# Designing a minibinder for a low molecular weight phosphotyrosine protein phosphatase

Our target is a low molecular weight phosphotyrosine protein phosphatase from Bacteroidota.

Target sequence: MKILFVCLGNICRSPIAETVFNQLLAEKGLTEHYEIDSAGLDNYHEGELADPRMRRHAELHGYNITHRSRPIKPSDFNHFDLILGMDPSNIRELLSRASEANRHKIKLLGDYCQQHTVDAIPDPYLGVDKDFEYVIELVEDACAGLLLEIESNGEHTRS

Starting minibinder: SEFMRRVEARIIAVLASSGSRKEAVRRLYDLFLEIQEELERNGIDLAEEVSRLFQYFYRRNFGR

Backbone model:
Amino acid sequence: MKILFVCLGNICRSPIAETVFNQLLAEKGLTEHYEIDSAGLDNYHEGELADPRMRRHAELHGYNITHRSRPIKPSDFNHFDLILGMDPSNIRELLSRASEANRHKIKLLGDYCQQHTVDAIPDPYLGVDKDFEYVIELVEDACAGLLLEIESNGEHTRS
Amino acid sequence: SEFMRRVEARIIAVLASSGSRKEAVRRLYDLFLEIQEELERNGIDLAEEVSRLFQYFYRRNFGR
Repeated sequence: MKILFVCLGNICRSPIAETVFNQLLAEKGLTEHYEIDSAGLDNYHEGELADPRMRRHAELHGYNITHRSRPIKPSDFNHFDLILGMDPSNIRELLSRASEANRHKIKLLGDYCQQHTVDAIPDPYLGVDKDFEYVIELVEDACAGLLLEIESNGEHTRS
Repeated sequence: SEFMRRVEARIIAVLASSGSRKEAVRRLYDLFLEIQEELERNGIDLAEEVSRLFQYFYRRNFGR
């Protein structure tokens, strides 16, 4: 299963989503069944580590974000099986770039939350500490719900 | 408050003086962090108000 997490800048929301999902996979012994990456709709931060505030809050929860920002590529739409945007504007932009054959791959990450009902994982960039904590809370919930849905659909058969 | 009026004026100045959208966003982000650090250094409890003000201008100028 190949999954791409996407936000605007690839320095806050999508890097933490990638990191949380990878850690969840490792905890469940599923890492070998997945390819996980993240990308940005903009190239403004290309090559940069995640936002220092996002990295600091992630570390408080035991996460180490190592991803460096990259823009999404045309080939990503064919390569990945699932492409997850953080908010409705991400979804609109992804759909505008995707071929008709690939549009079905584009989903909103927040829809997988099991303990929250949200329209978006909000951009914390102009926020304060509690906004970064809220992003992590939503991402943890959404990633757990996403993995549960994928594994219940039998895409990774276990004996 | 007078502090918040000064912050608003600085935001407007950044938006008015920037030559491109990318430059405006970068300068707005830099200004935001500068002000948040100033508030913390001086123990001023306005971080959320400043955040809301910046988000208002961001949406108005760069939102979809």

Every structure and binding effect we discuss comes from prediction, and none from measurement.

## Around the target's L126

We begin with S to Q at position 51 and R to Y at position 64. The binder's S51 hydrogen-bonds to the backbone of target L126, while its R64 grazes target L8 and S89. The model suggests that this mutant binds far more loosely than the start, our working design. It finds no reliable placement. Glutamine may be too long for serine's spot, but either mutation could be responsible.

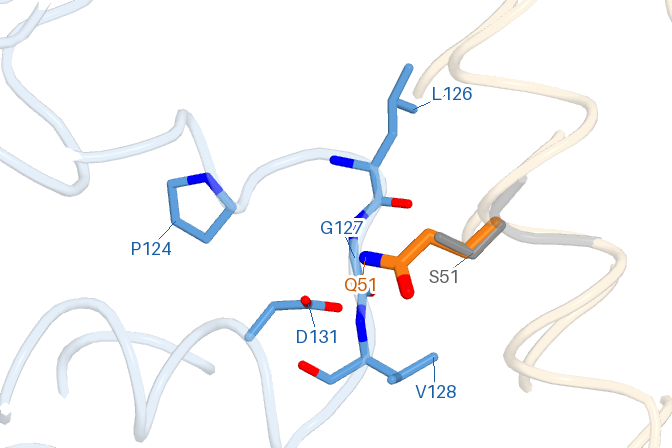
S to Q at position 51, overlaid on the earlier pose near target L126, G127 and V128, with the old side chain gray, the new one orange and target residues blue. In every panel, a dashed line is a polar contact in that particular model; the text counts only contacts that most of the models share.

Now take Y to P at position 29, L to H at 33, E to D at 48 and F to I at 54. The original residues touch, respectively, target Y125 and L126, R53, K130 (through a salt bridge) and L126. With these mutations, the binder likely ranks far below the working design. Its position becomes uncertain. Proline within the second helix is a natural suspect, since it breaks backbone hydrogen bonding.

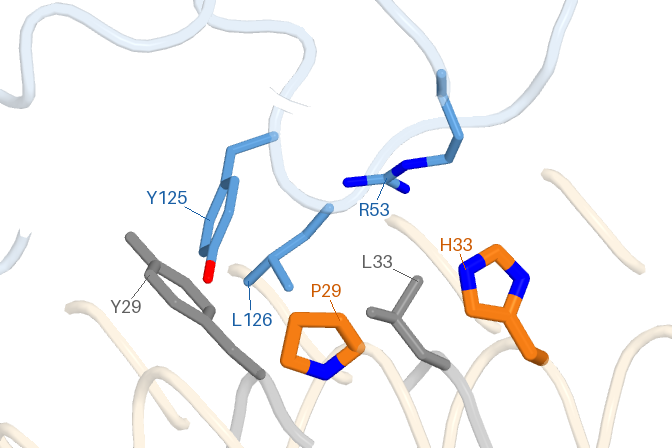
Y to P at position 29 and L to H at 33, beside target R53, Y125 and L126.

Next come F to Y at position 32 and E to A at 40. The binder's F32 rests against target L126 and G127, and its E40 has no lasting contact. The predicted interface is about as good as before, so we keep the working design. The new hydroxyl lets tyrosine hydrogen-bond to the backbone of target L126 and G127. The binder shifts, gaining contacts with target Y44 but losing others with L126 and K130, and these changes may cancel.

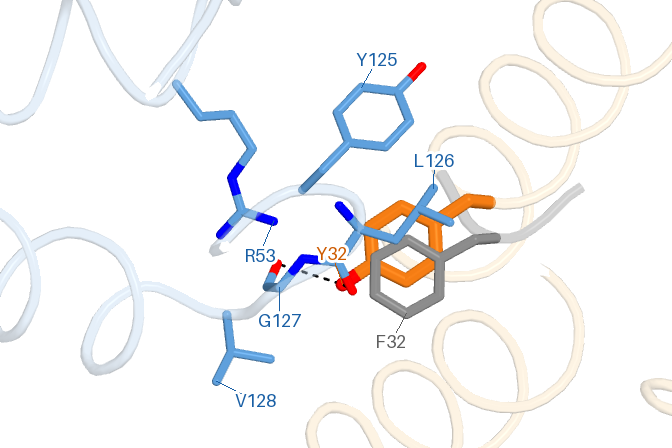
F to Y at position 32, with target R53 and Y125 through V128.

We change that same phenylalanine again, F to I at position 32, along with A to E at 47, where alanine brushes target V128. Owing to this pair, the modeled complex weakens greatly. No convincing arrangement emerges. Branched isoleucine may fit poorly where a flat ring lay, or the added charge may be unwelcome.

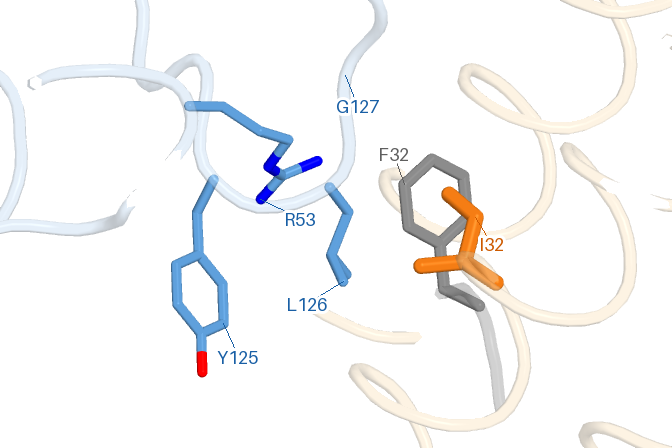
F to I at position 32, near target R53, Y125, L126 and G127.

## From the target's Y44 to G127

Consider R to E at position 21 with F to H at 32. The arginine has no regular partner, and the phenylalanine lies against target L126 and G127. The model suggests tighter binding, and this mutant becomes the working design. The binder's E21 touches and hydrogen-bonds to target Y44, while its H32 keeps a ring against target L126 and bonds to that residue's backbone. Binder V25 also meets target Y44 and Y125, and binder R26 forms a salt bridge with target E48, although some contact with L126 and K130 goes. Anchoring at both sites plausibly helps, but we cannot divide the credit.

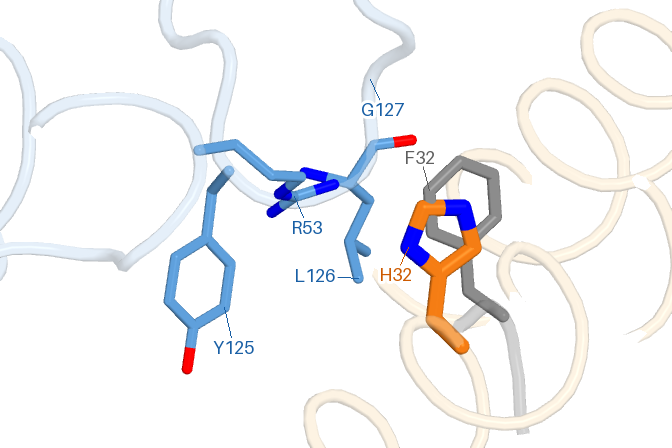
F to H at position 32, near target R53, Y125, L126 and G127.

On that design we make L to V at position 39 and S to A at 51. The leucine has no stable target contact, and the serine hydrogen-bonds to the backbone of target L126. With this pair, the binder likely ranks higher, and we carry both forward. Valine makes no lasting contact either, while alanine nestles against target G127. A small, helix-friendly side chain may suit this close approach, despite the lost hydrogen bond and a new like-charge encounter between binder E40 and target D129.

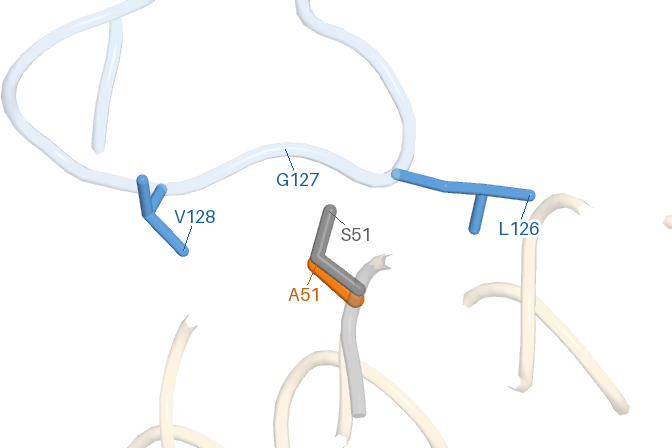
S to A at position 51, beside target L126, G127 and V128.

Here we have L to H at position 28, D to Y at 30, Y to S at 58 and N to A at 61. Only the tyrosine has steady partners, target Y125 and L126. The predicted interface improves, making this our working design. Binder H28 now contacts target L126, and binder Y30 hydrogen-bonds to target E48. The new serine only skims L126, the alanine stays out of contact, and some packing with target Y125 and H45 disappears. Removing an aspartate near the target's acidic E48 may help, though no mutation is isolated.

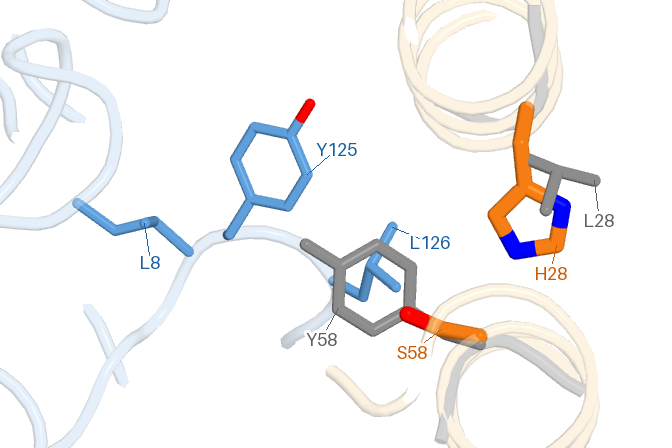
Y to S at position 58 and L to H at 28, with target L8, Y125 and L126.

## The target's H45, D51 and neighboring loops

Our next mutant has Y to R at position 29 and R to E at 64. By now, binder Y29 sits among target I11, H45, D51 and Y125, hydrogen-bonding to D51. Binder R64 lies against target L8 and Y44 and forms a salt bridge with D42. Owing to these mutations, the modeled complex weakens sharply. The binder has no dependable placement. Arginine may fill the ring's site poorly, and glutamate would put a negative charge near target D42.

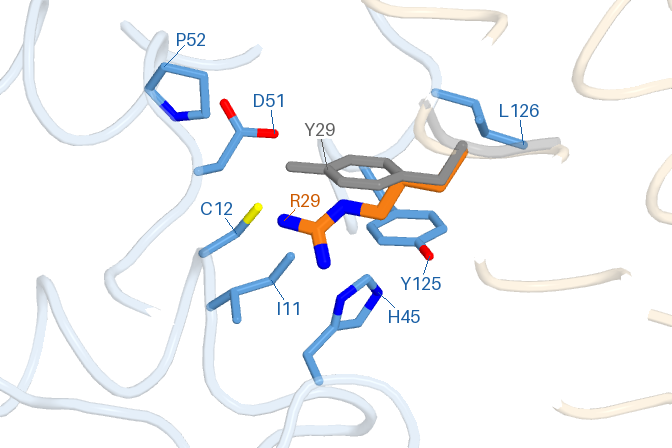
Y to R at position 29, overlaid on the earlier pose among target I11, H45, D51 and Y125.

In the third helix, we try A to F at position 47 and Q to E at 55. The alanine lightly touches target V128, and the glutamine hydrogen-bonds to the backbone of target L126. The model suggests much looser binding, with no trustworthy pose. Phenylalanine may crowd the loop, and glutamate cannot donate a hydrogen bond as glutamine's amide can.

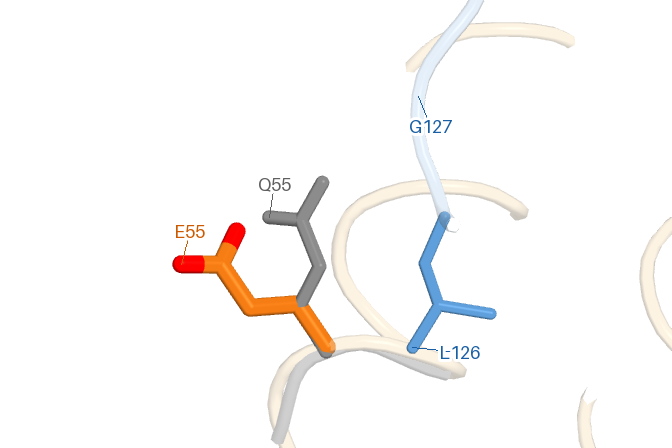
Q to E at position 55, overlaid on the earlier pose by target L126 and G127.

Then come E to N at position 21 and Y to F at 29, whose original side chains hydrogen-bond to target Y44 and D51, respectively. With these mutations, the binder likely ranks far below the working design. Its docking is unresolved. Phenylalanine keeps the ring but lacks the hydroxyl, and asparagine is shorter than glutamate, so both bonds may be lost together.

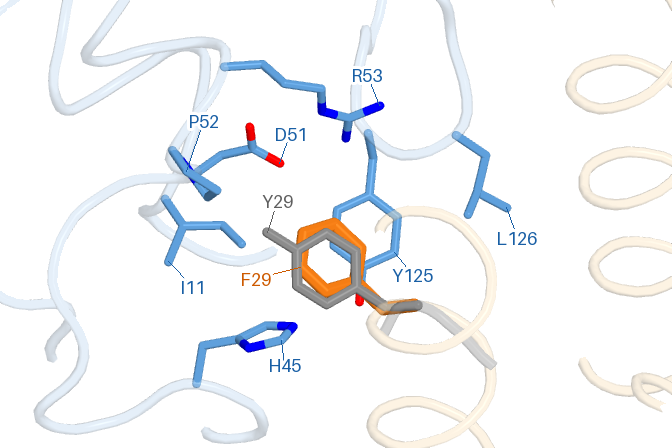
Y to F at position 29, overlaid on the earlier pose near target I11, H45, D51 and Y125.

Now we combine R to K at position 26, Y to L at 29, Q to K at 55 and R to E at 64. Binder R26 rests on target Y44, bonds to its backbone and pairs with target E48. The other three engage the target's D51 site, L126 backbone and D42, respectively. The predicted interface is far worse, and its geometry is uncertain. Disturbing so many polar contacts could explain this, without telling us which matters most.

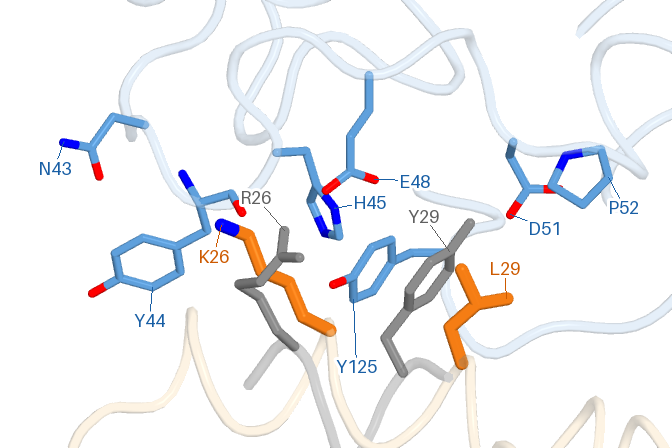
Y to L at position 29 and R to K at 26, overlaid on the earlier pose near target Y44, H45, E48 and D51.

## Near the target's R53

We turn to H to Y at position 32 and L to E at 33. The histidine touches target L126 and G127, and the leucine touches target P52 and R53. Owing to this pair, the modeled complex weakens markedly. Tyrosine bonds to the backbone of target L126 and G127, while glutamate bonds to target Y125 instead of pairing with R53. The binder shifts, its E21 and K22 lose target Y44, and its R52 approaches the like-charged target K130. Tyrosine at 32 appeared earlier without a net penalty, so the glutamate or the changed surroundings may be responsible.

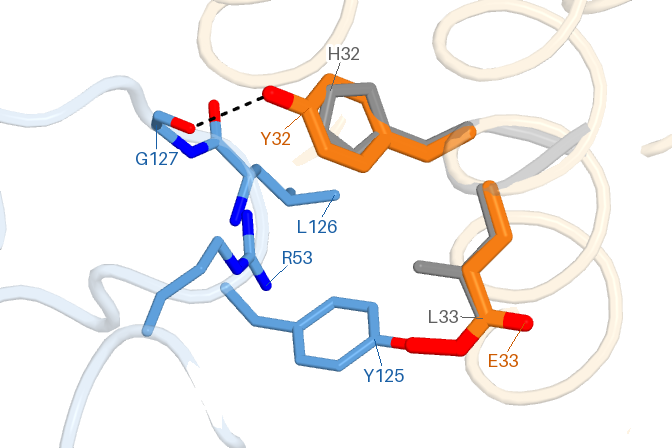
H to Y at position 32 and L to E at 33, with the old binder overlaid on the new pose near target R53, Y125, L126 and G127.

Next are R to Q at position 26 and Q to E at 36. The arginine spans target Y44 and E48, while the glutamine grazes target G127 and V128. The model suggests far looser binding. Binder Q26 retains the backbone bond to target Y44 but loses both the packing and the salt bridge. Binder E36 pairs with target R53 yet also nears acidic D129, and binder H32 leaves target G127. The new salt bridge apparently cannot repay these costs.

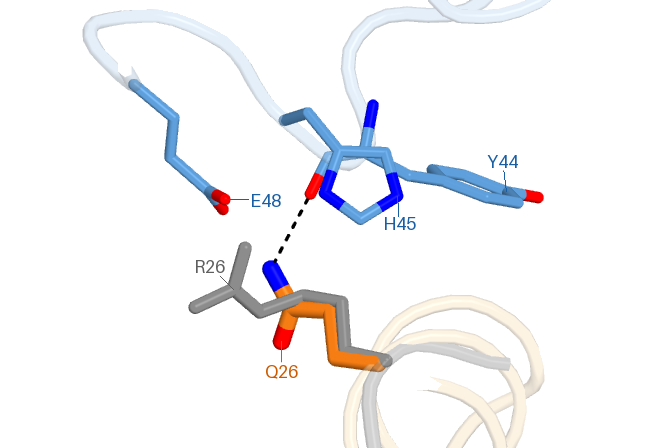
R to Q at position 26, beside target Y44, H45 and E48.

## The outer surface and the rim by the target's Y44

Take A to E at position 13 and F to Y at 57, where neither original residue holds a steady target contact. With these mutations, the binder likely ranks alongside the working design, which we retain. The replacements make no lasting contact either, probably explaining the small effect.

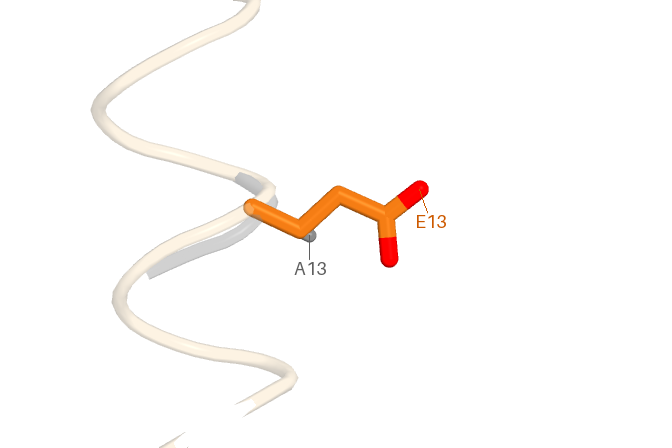
A to E at position 13, with no target residue close enough to draw.

Another mutant carries Y to F at position 30, E to I at 48, Q to I at 55 and R to E at 64. The originals make polar contacts with target E48, K130, the L126 backbone and D42, respectively. The predicted interface is much worse, with no settled pose. None of the replacements can reproduce its predecessor's polar bond, so the losses may add up.

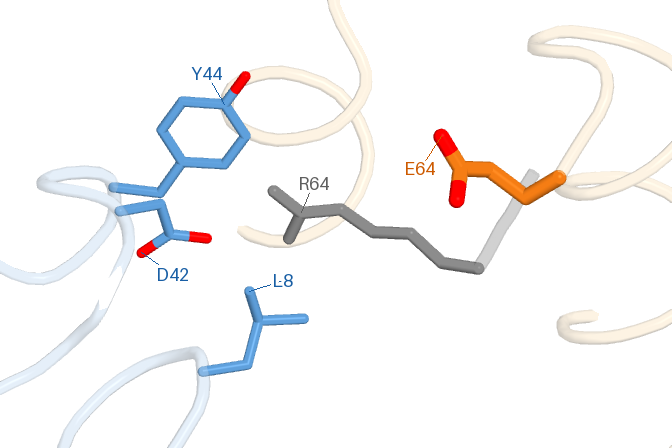
R to E at position 64, overlaid on the earlier pose near target L8, D42 and Y44.

We also try K to W at position 22 and H to Y at 28, where the existing residues lean on target Y44 and L126, respectively. Owing to this pair, the modeled complex weakens substantially. The model cannot place the binder with confidence. Both replacements are bulkier, so crowding is plausible.

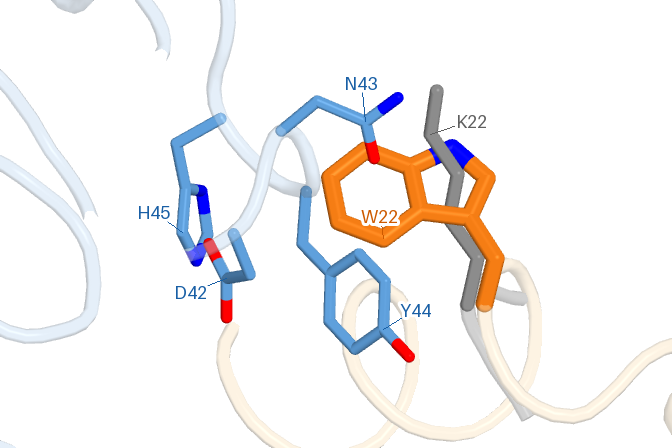
K to W at position 22, overlaid on the earlier pose by target D42 through H45.

Now consider E to L at position 21, Y to E at 29, A to G at 51 and F to Y at 54. The originals contact target Y44, the D51 site, G127 and L126, respectively. The model suggests much looser binding and offers no reliable pose. Glutamate could repel target D51, leucine cannot hydrogen-bond to target Y44, and glycine may loosen the helix.

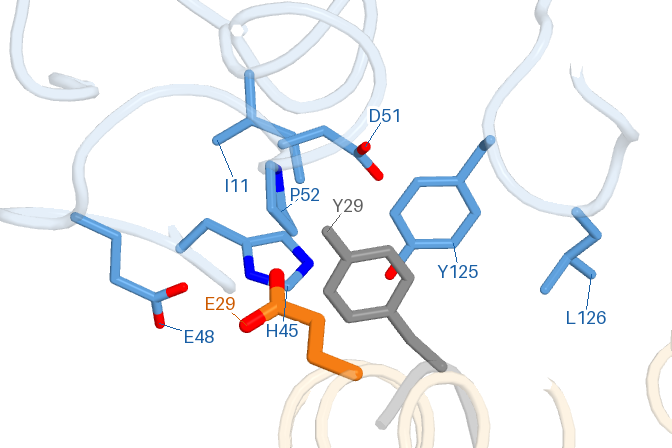
Y to E at position 29, overlaid on the earlier pose near target H45, E48, D51 and Y125.

Here are K to Y at position 22 and Q to W at 36. The lysine lies along target Y44, and the glutamine skims target G127 and V128. With these mutations, the binder likely ranks far below the working design. Tyrosine touches target N43 and Y44, and tryptophan touches target R53 and R56. Binder H32 trades target G127 for a hydrogen bond to R53, and binder E40 pairs with target R56. These largely added contacts do not explain the drop.

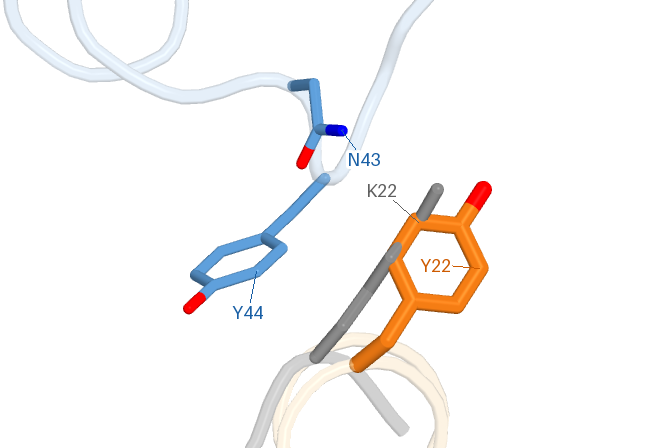
K to Y at position 22, beside target N43 and Y44.

## The whole interface

The best design is our working design, with E21, H28, Y30, H32, V39, A51, S58 and A61 as its new residues. It is predicted to bind far better than the start, with a confidently modeled interface.

Final sequence: SEFMRRVEARIIAVLASSGSEKEAVRRHYYLHLEIQEEVERNGIDLAEEVARLFQYFSRRAFGR

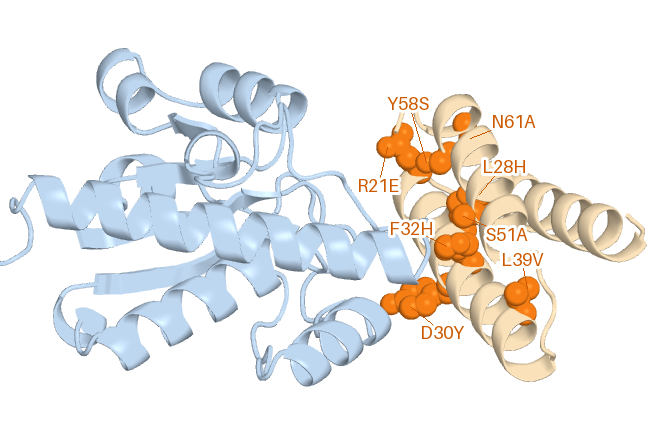
The final complex, with the target pale blue, the binder pale orange and side chains that differ from the start as orange spheres.

So what does this target want? Because the mutations come in groups, we infer each position's preference. The predictions favor a second helix that surrounds target Y44 with binder E21, K22, V25 and R26. Glutamate supplies a hydrogen bond, and arginine also reaches target E48, as does the hydroxyl of binder Y30. They favor tyrosine at 29, with its ring among target I11, H45 and Y125 and its hydroxyl at D51. Every mutant replacing it fares far worse in the model, though always with other changes.

Along target L126 and G127, the predictions favor histidines at 28 and 32, a small alanine at 51, phenylalanine at 54 and a hydrogen-bonding glutamine at 55. Nonpolar binder L33 covers target P52 and R53. Complementary charges complete the interface, with binder R64 at target D42 and binder E48 at target K130.

The predictions argue against proline in the contact helix, acidic residues facing target D42 or D51, bulky rings at 22 and 36, and stripping away polar contacts. Above all, they favor holding the target's Y44 and L126 regions together over simply adding contacts.